User: The target is the ChsH2 rubredoxin-like zinc ribbon domain-containing protein from Nitrosotenuis.

Target sequence: MRFEDELKKGSFIVGRCPKCHITVWPPSDFCTKCFEKLEYSPITQPGVLIEWSSKEGKVFGIVEFEQTVRVIGALAGSPSFNVGQKMIIQECGYENSPIFLFYPDSS

Starting nanobody, numbered sequentially: QVQLVESGGGLVQPGGSLRLSCAASGFTFSERTMSWVRQAPGEGFEWVSSIGRLGRIIDGDSAKGRFTTSRDDAKNTLYLQMSNLQPEDTGVYYCATVEYSPFSGATESWGQGTQVTVSS

Predicted starting complex, target first:
Amino acid sequence: MRFEDELKKGSFIVGRCPKCHITVWPPSDFCTKCFEKLEYSPITQPGVLIEWSSKEGKVFGIVEFEQTVRVIGALAGSPSFNVGQKMIIQECGYENSPIFLFYPDSS
Amino acid sequence: QVQLVESGGGLVQPGGSLRLSCAASGFTFSERTMSWVRQAPGEGFEWVSSIGRLGRIIDGDSAKGRFTTSRDDAKNTLYLQMSNLQPEDTGVYYCATVEYSPFSGATESWGQGTQVTVSS
Repeated sequence: MRFEDELKKGSFIVGRCPKCHITVWPPSDFCTKCFEKLEYSPITQPGVLIEWSSKEGKVFGIVEFEQTVRVIGALAGSPSFNVGQKMIIQECGYENSPIFLFYPDSS
Repeated sequence: QVQLVESGGGLVQPGGSLRLSCAASGFTFSERTMSWVRQAPGEGFEWVSSIGRLGRIIDGDSAKGRFTTSRDDAKNTLYLQMSNLQPEDTGVYYCATVEYSPFSGATESWGQGTQVTVSS
């Protein structure tokens, strides 16, 4: 399974160990702790905003999913953001690196 | 130059329905994420919903179960079908589009808004 191709299709797919219950990103074929074959499924949303910044009016941040997977992306859908707020993935992709656009989860 | 023009707002009784439209120009509409944002009197902005270039719709709490977002790329038009409207839905509804780049962040452009008033 090629996670770059899944991101290009709009899918954020992670590896999950059926024995250890850890989440692995980028996904591998086997669990690094117990050597079980990983299962693949979409990441659980929402994530939590860990930090954010702006430069020249453009807003970005780090979002943590499933308490372990941190990714950087652009933030939109609000005039301001708070560390700890819930964020969801509006779009994802891949061009030399993963690309994410996050919006607030108002729930 | 980005232009977004909302229409379809008006006065409606509780329980009623409205369909909002947003005519877009000045950018490649089919390649952009579009969203609806609203502002109630005396309150901040609230994200209502968004729809990505591949058609993925994400609804905020206010939209779930009552509002339907759609896009018509051939007409460069974004739609919001609102049903079972309540007085709390009163406000100005804005169409927005997002421009972003990898690791550089996002900038939103907004229309002028259309007034929705729900009153008995």

Reply: All structures and binding outcomes here are predictions, not measurements.

User: What do the nanobody substitutions S104->K, A106->G and E108->M do in CDR3?

Reply: S104 grazes target K58, A106 makes a backbone hydrogen bond with target V59, and E108 contacts target A76 and G77. Computed binding goes down. No reliable pose emerges, and the three effects cannot be separated.

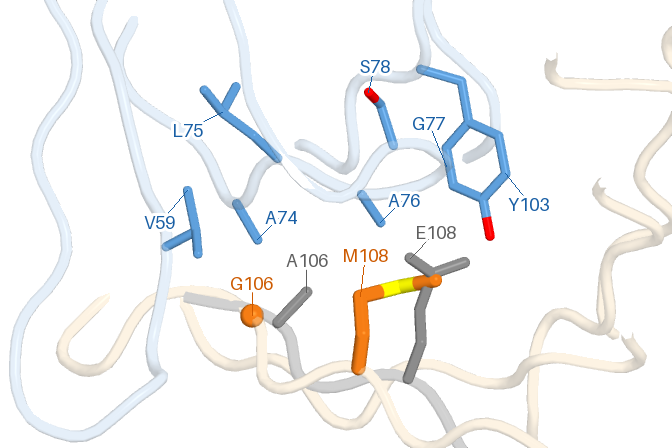
A106->G and E108->M near target V59, A76 and G77, with old side chains gray, new ones orange and target residues blue. These views use one predicted model apiece and draw its polar contacts as dashes; the text follows the consensus of the predictions, so the two can differ.

User: And S50->G with R53->K and A106->V?

Reply: In CDR2, S50 hydrogen-bonds to target Q90 and R53 forms a salt bridge with target E91; A106 pairs with target V59. Predicted affinity falls, leaving the pose uncertain. Disturbing those polar contacts may contribute.

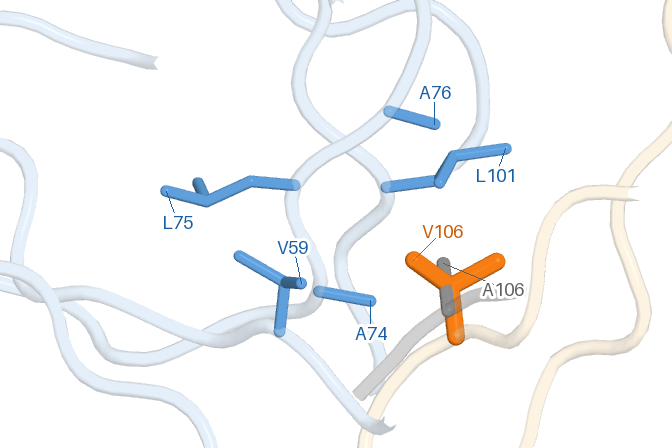
A106->V near target V59 and A74.

User: What about L54->F?

Reply: This CDR2 leucine brushes target K9. Computed binding is about unchanged, so the starting design stays. The ring finds no lasting contact.

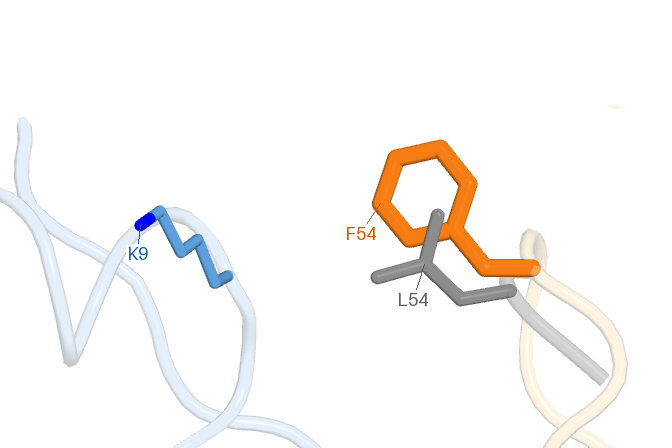
L54->F beside target K9.

User: How does S35->L fare?

Reply: S35, in CDR1, lightly touches target Y103. The predicted effect is negative. The pose is unresolved, but leucine may be too bulky here.

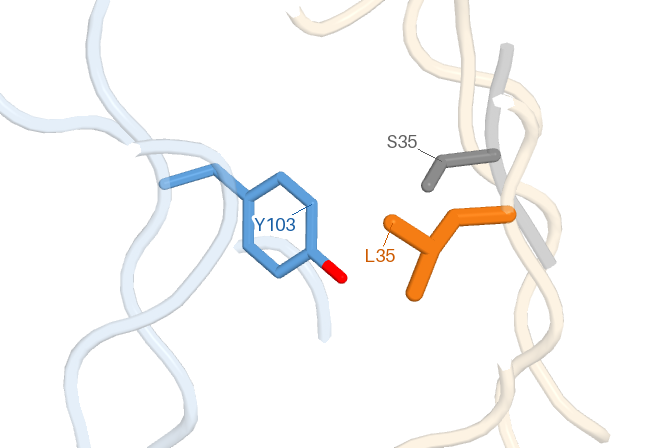
S35->L beside target Y103.

User: What happens with F103->L?

Reply: The nanobody's F103, in CDR3, skims target I72 and S97. Predicted affinity holds level, and the substitution is not kept. Leucine has no steady partner, suggesting the ring adds little.

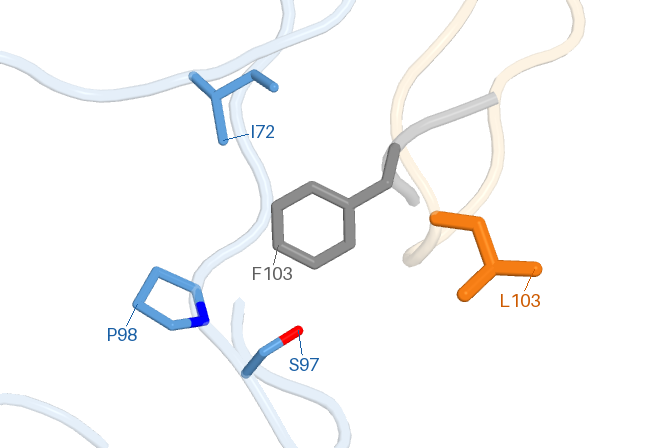
F103->L near target I72 and S97.

User: And G105->D?

Reply: This CDR3 glycine lies lightly against target K58, V59, F60 and A74. Computed binding goes down, with no dependable pose. A side chain may crowd this spot or restrict the loop.

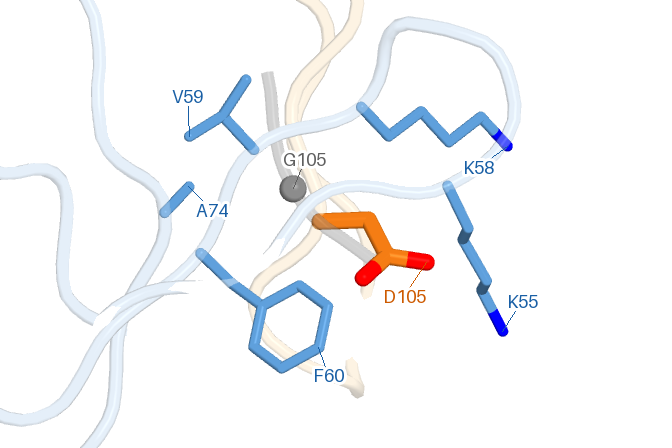
G105->D near target K58, V59, F60 and A74.

User: What about the longer G105->E?

Reply: It replaces the same glycine, beside the same four residues. Predicted affinity falls here too, and the pose is unsettled. Either bulk or negative charge could explain both results.

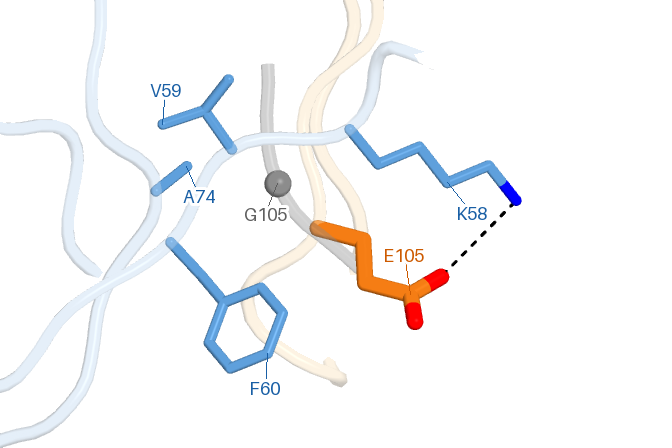
G105->E near target K58, V59, F60 and A74.

User: What does A106->W do?

Reply: A106 bonds to target V59 backbone to backbone. The predicted effect is negative. No convincing pose is found; the large indole may prevent that close approach.

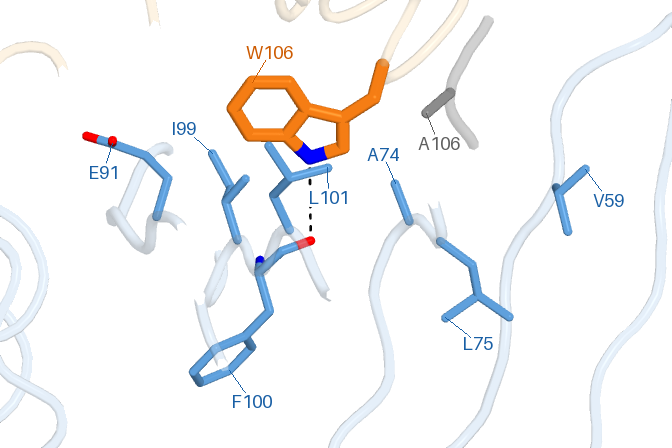
A106->W near target V59, A74 and L101.

User: And Y100->N?

Reply: Y100, in CDR3, rests against target A74 and L101 and hydrogen-bonds to target E91. Computed binding stays about level. The pose becomes unreliable, however, so this says little about what asparagine does. The starting design remains the running best.

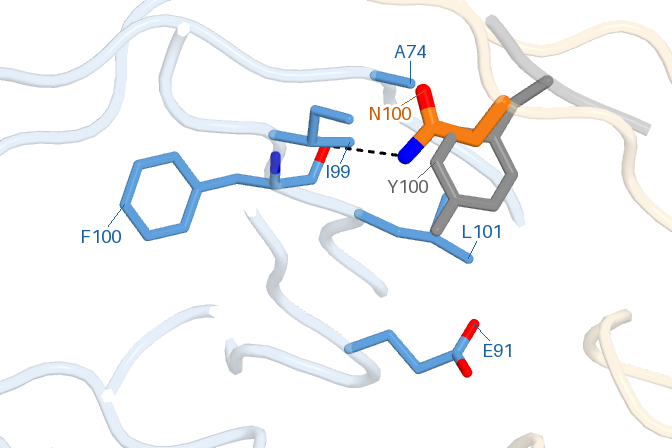
Y100->N near target A74, E91 and L101.

User: How about I58->L?

Reply: I58, in CDR2, sits against target I88 and Q90. Predicted affinity rises, making this the running best. Leucine keeps both contacts and adds target Y103, perhaps because branching farther from the backbone fits this patch better. Framework W47 gains target G77, while the nanobody's E108 loses its hold on target A76 and G77, and its D61 loses a bond to target S106.

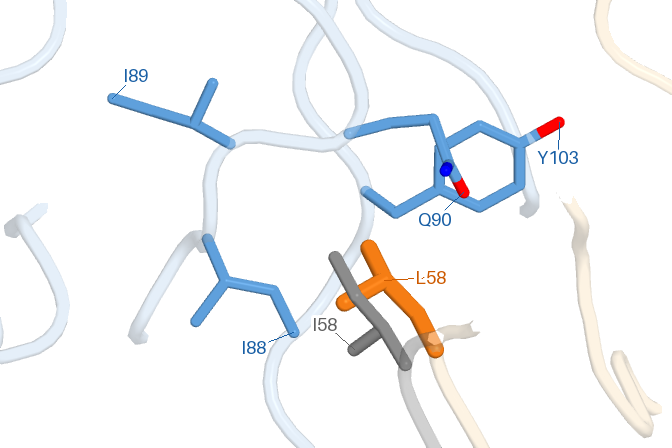
I58->L near target I88, Q90 and Y103.

User: On that design, what does E108->Y do?

Reply: E108 now only grazes target A76, G77 and Y103. Computed binding goes down sharply, without a trustworthy pose. Such light contacts do not explain so large a loss.

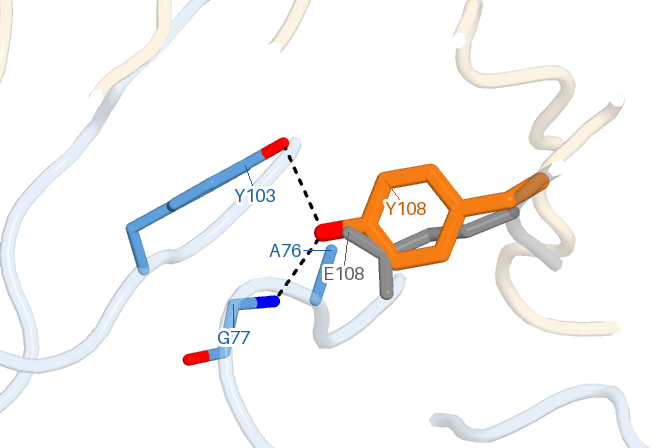
E108->Y near target A76, G77 and Y103.

User: What about Y100->F?

Reply: The tyrosine contacts target A74, I99 and L101, and hydrogen-bonds to target E91. The predicted effect is neutral, so the running best stands. Phenylalanine keeps the packing and adds the target's own F100, possibly offsetting the lost hydrogen bond.

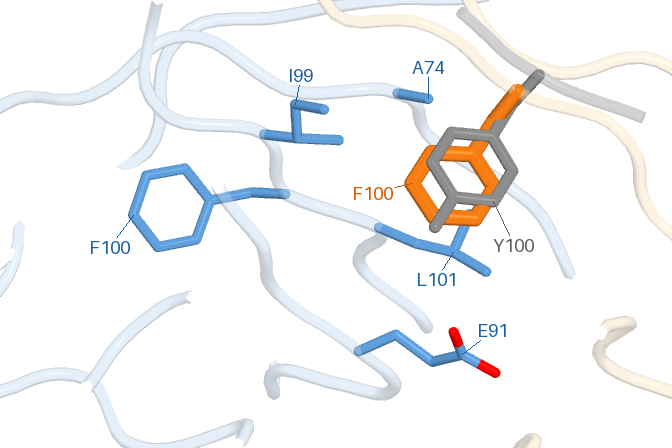
Y100->F near target A74, E91, I99 and L101.

User: And G52->D?

Reply: G52, in CDR2, just reaches target Q90 and E91. Predicted affinity falls steeply. There is no reliable pose, but aspartate could both crowd the site and repel E91.

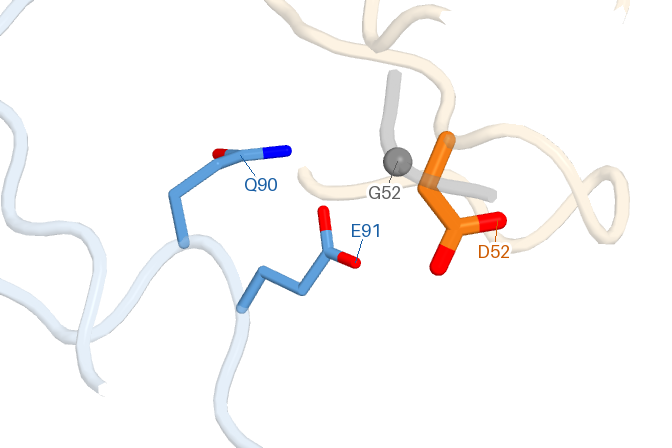
G52->D near target Q90 and E91.

User: What if L54->F, Y100->F and S104->D come together?

Reply: L54 brushes target K9 and G10, Y100 has the packing and hydrogen bond just described, and S104 grazes target K58. Computed binding goes up, and all three join the running best.

F54 now lies against target K9 and G10, and the nanobody's F100 against target E91, I99, F100 and L101. D104 still only grazes K58. Elsewhere, R53 gains a bond to the target's K8 backbone, while A106 loses its bond to target V59. Both phenylalanines were neutral singly and D104 is untested alone, so no one substitution earns the credit.

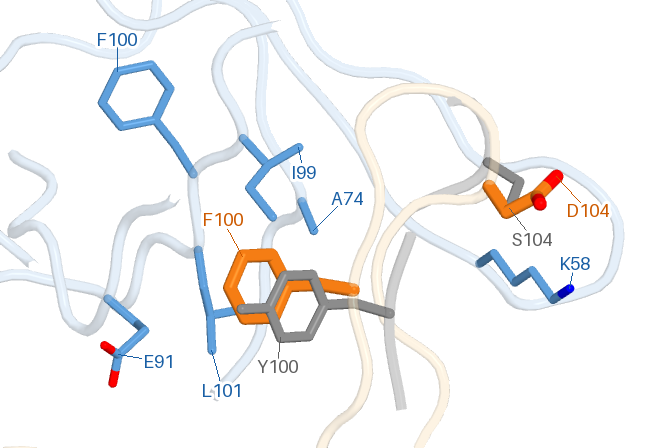
Y100->F and S104->D near target K58, I99 and L101.

User: How do S50->L, R56->S and L58->S fare?

Reply: All three CDR2 residues contact target Q90. S50 and L58 also touch target Y103, L58 meets target I88, and R56 bonds to the target's I89 backbone. The predicted effect is strongly negative, with no credible pose. Reversing polar and nonpolar character at 50 and 58 while shortening 56 probably dismantles this patch.

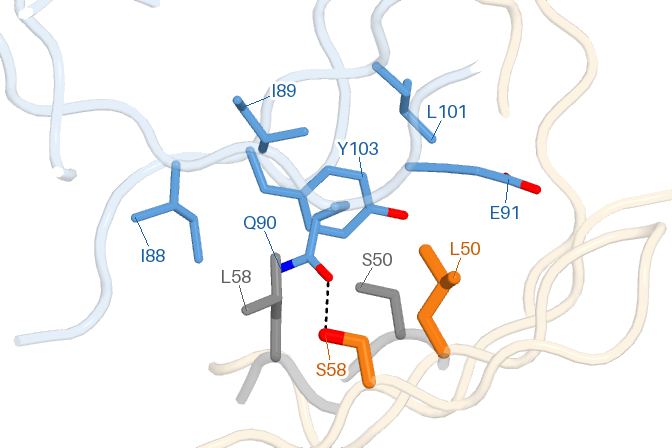
S50->L and L58->S near target I88, Q90 and Y103.

User: What does E108->Y do on the current running best?

Reply: Here E108 only skims target Y103. Predicted affinity falls. Tyrosine hydrogen-bonds to the target's G77 backbone, so the contacts leave the loss unexplained. It is disfavored on both backgrounds.

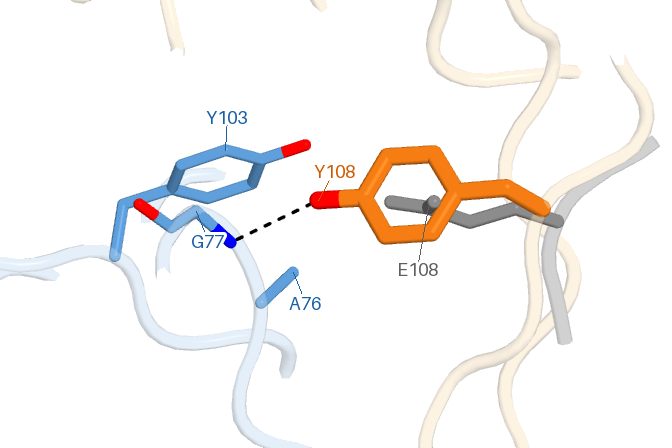
E108->Y near target G77 and Y103.

User: And P102->I?

Reply: This CDR3 proline leans on target I99. Computed binding goes up, giving a new running best. Isoleucine keeps that contact, D104 forms a salt bridge with target K58, and R53 bonds to the target's C92 backbone. The nanobody's T33 and D59 lose bonds to target E91 and S106, respectively. Removing proline's backbone constraint may let the loop settle better.

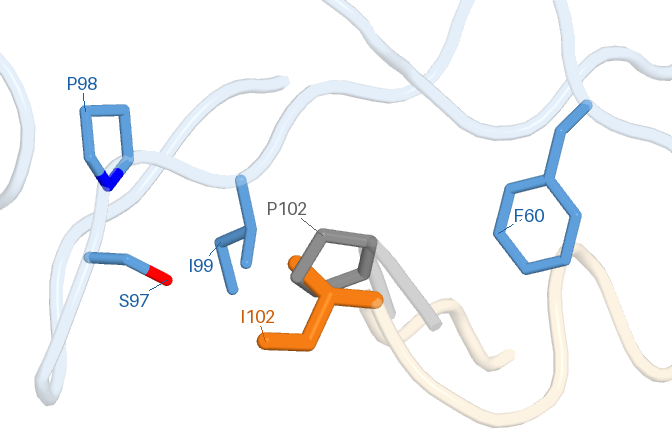
P102->I near target P98 and I99.

User: What about T33->V?

Reply: T33, in CDR1, touches target Q90 and L101. Predicted affinity hardly moves, and threonine stays. The similarly shaped valine keeps both contacts and adds target E91, suggesting the hydroxyl is dispensable here.

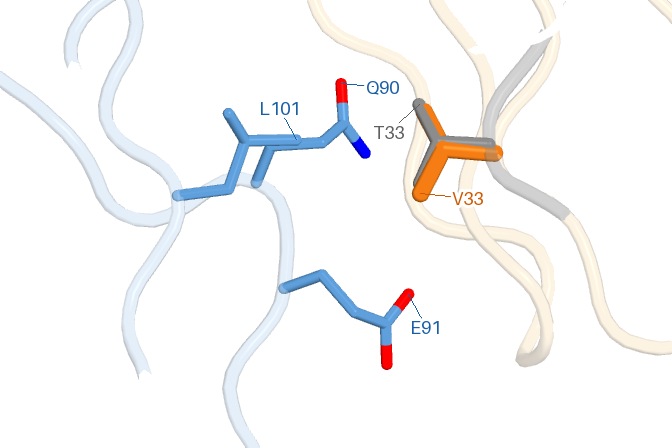
T33->V near target Q90, E91 and L101.

User: And T33->S with I102->W and F103->W?

Reply: T33 contacts target Q90 and L101, I102 meets target I99, and F103 skims target K58 and F60. Computed binding goes down by a large margin, and no clear pose remains. Adjacent tryptophans may overcrowd the loop, though the serine could also contribute.

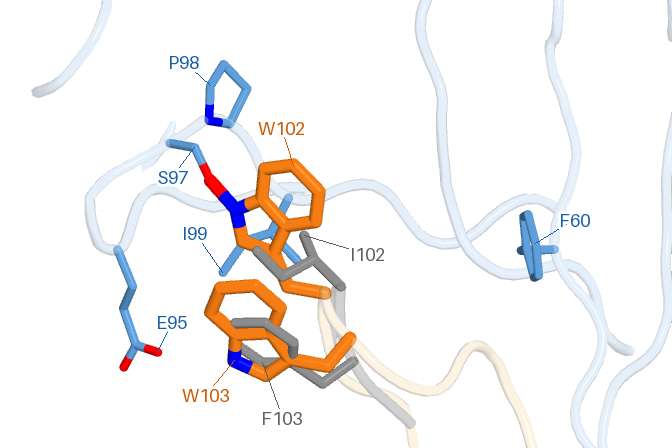
I102->W and F103->W near target F60, S97 and I99.

User: Which design is best overall, and what does this target want?

Reply: The best carries L54->F, I58->L, Y100->F, P102->I and S104->D. Its modelled interface is confident, and its predicted affinity is far above the start.

Final sequence: QVQLVESGGGLVQPGGSLRLSCAASGFTFSERTMSWVRQAPGEGFEWVSSIGRFGRILDGDSAKGRFTTSRDDAKNTLYLQMSNLQPEDTGVYYCATVEFSIFDGATESWGQGTQVTVSS

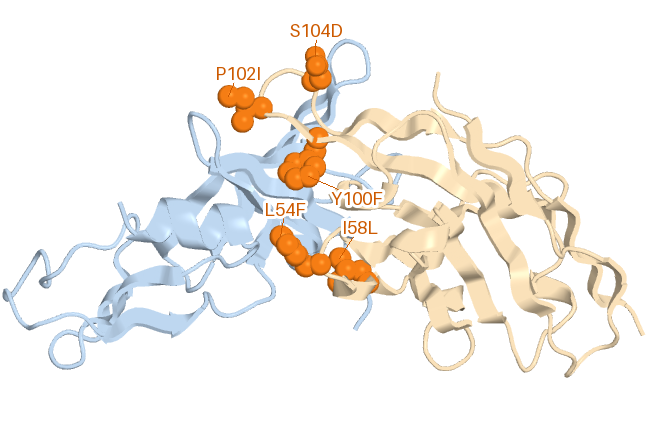
The final complex, with the target pale blue, the nanobody pale orange and substituted side chains as orange spheres.

The predictions favor a CDR2 that grips the target strand from I88 to C92: small, polar S50 bonding to Q90, R53 pairing with E91, R56 bonding to the backbone, and leucine at 58 against I88, Q90 and Y103. Framework W47 also covers target Y103, and F54 reaches target K9 and G10.

In CDR3, they favor hydrophobic V98, F100 and I102 over target I99 and L101, with acidic D104 near target K58. Of the kept substitutions, only L58 and I102 improve predicted binding on their own. Position 33 accepts threonine or valine.

They disfavor acids in place of the nanobody's G52 or G105, leucine at 35, tryptophan at 106 and tyrosine at 108. Less certainly, since the substitutions came in groups, they argue against reworking 50, 56 and 58 together or placing tryptophans at both 102 and 103.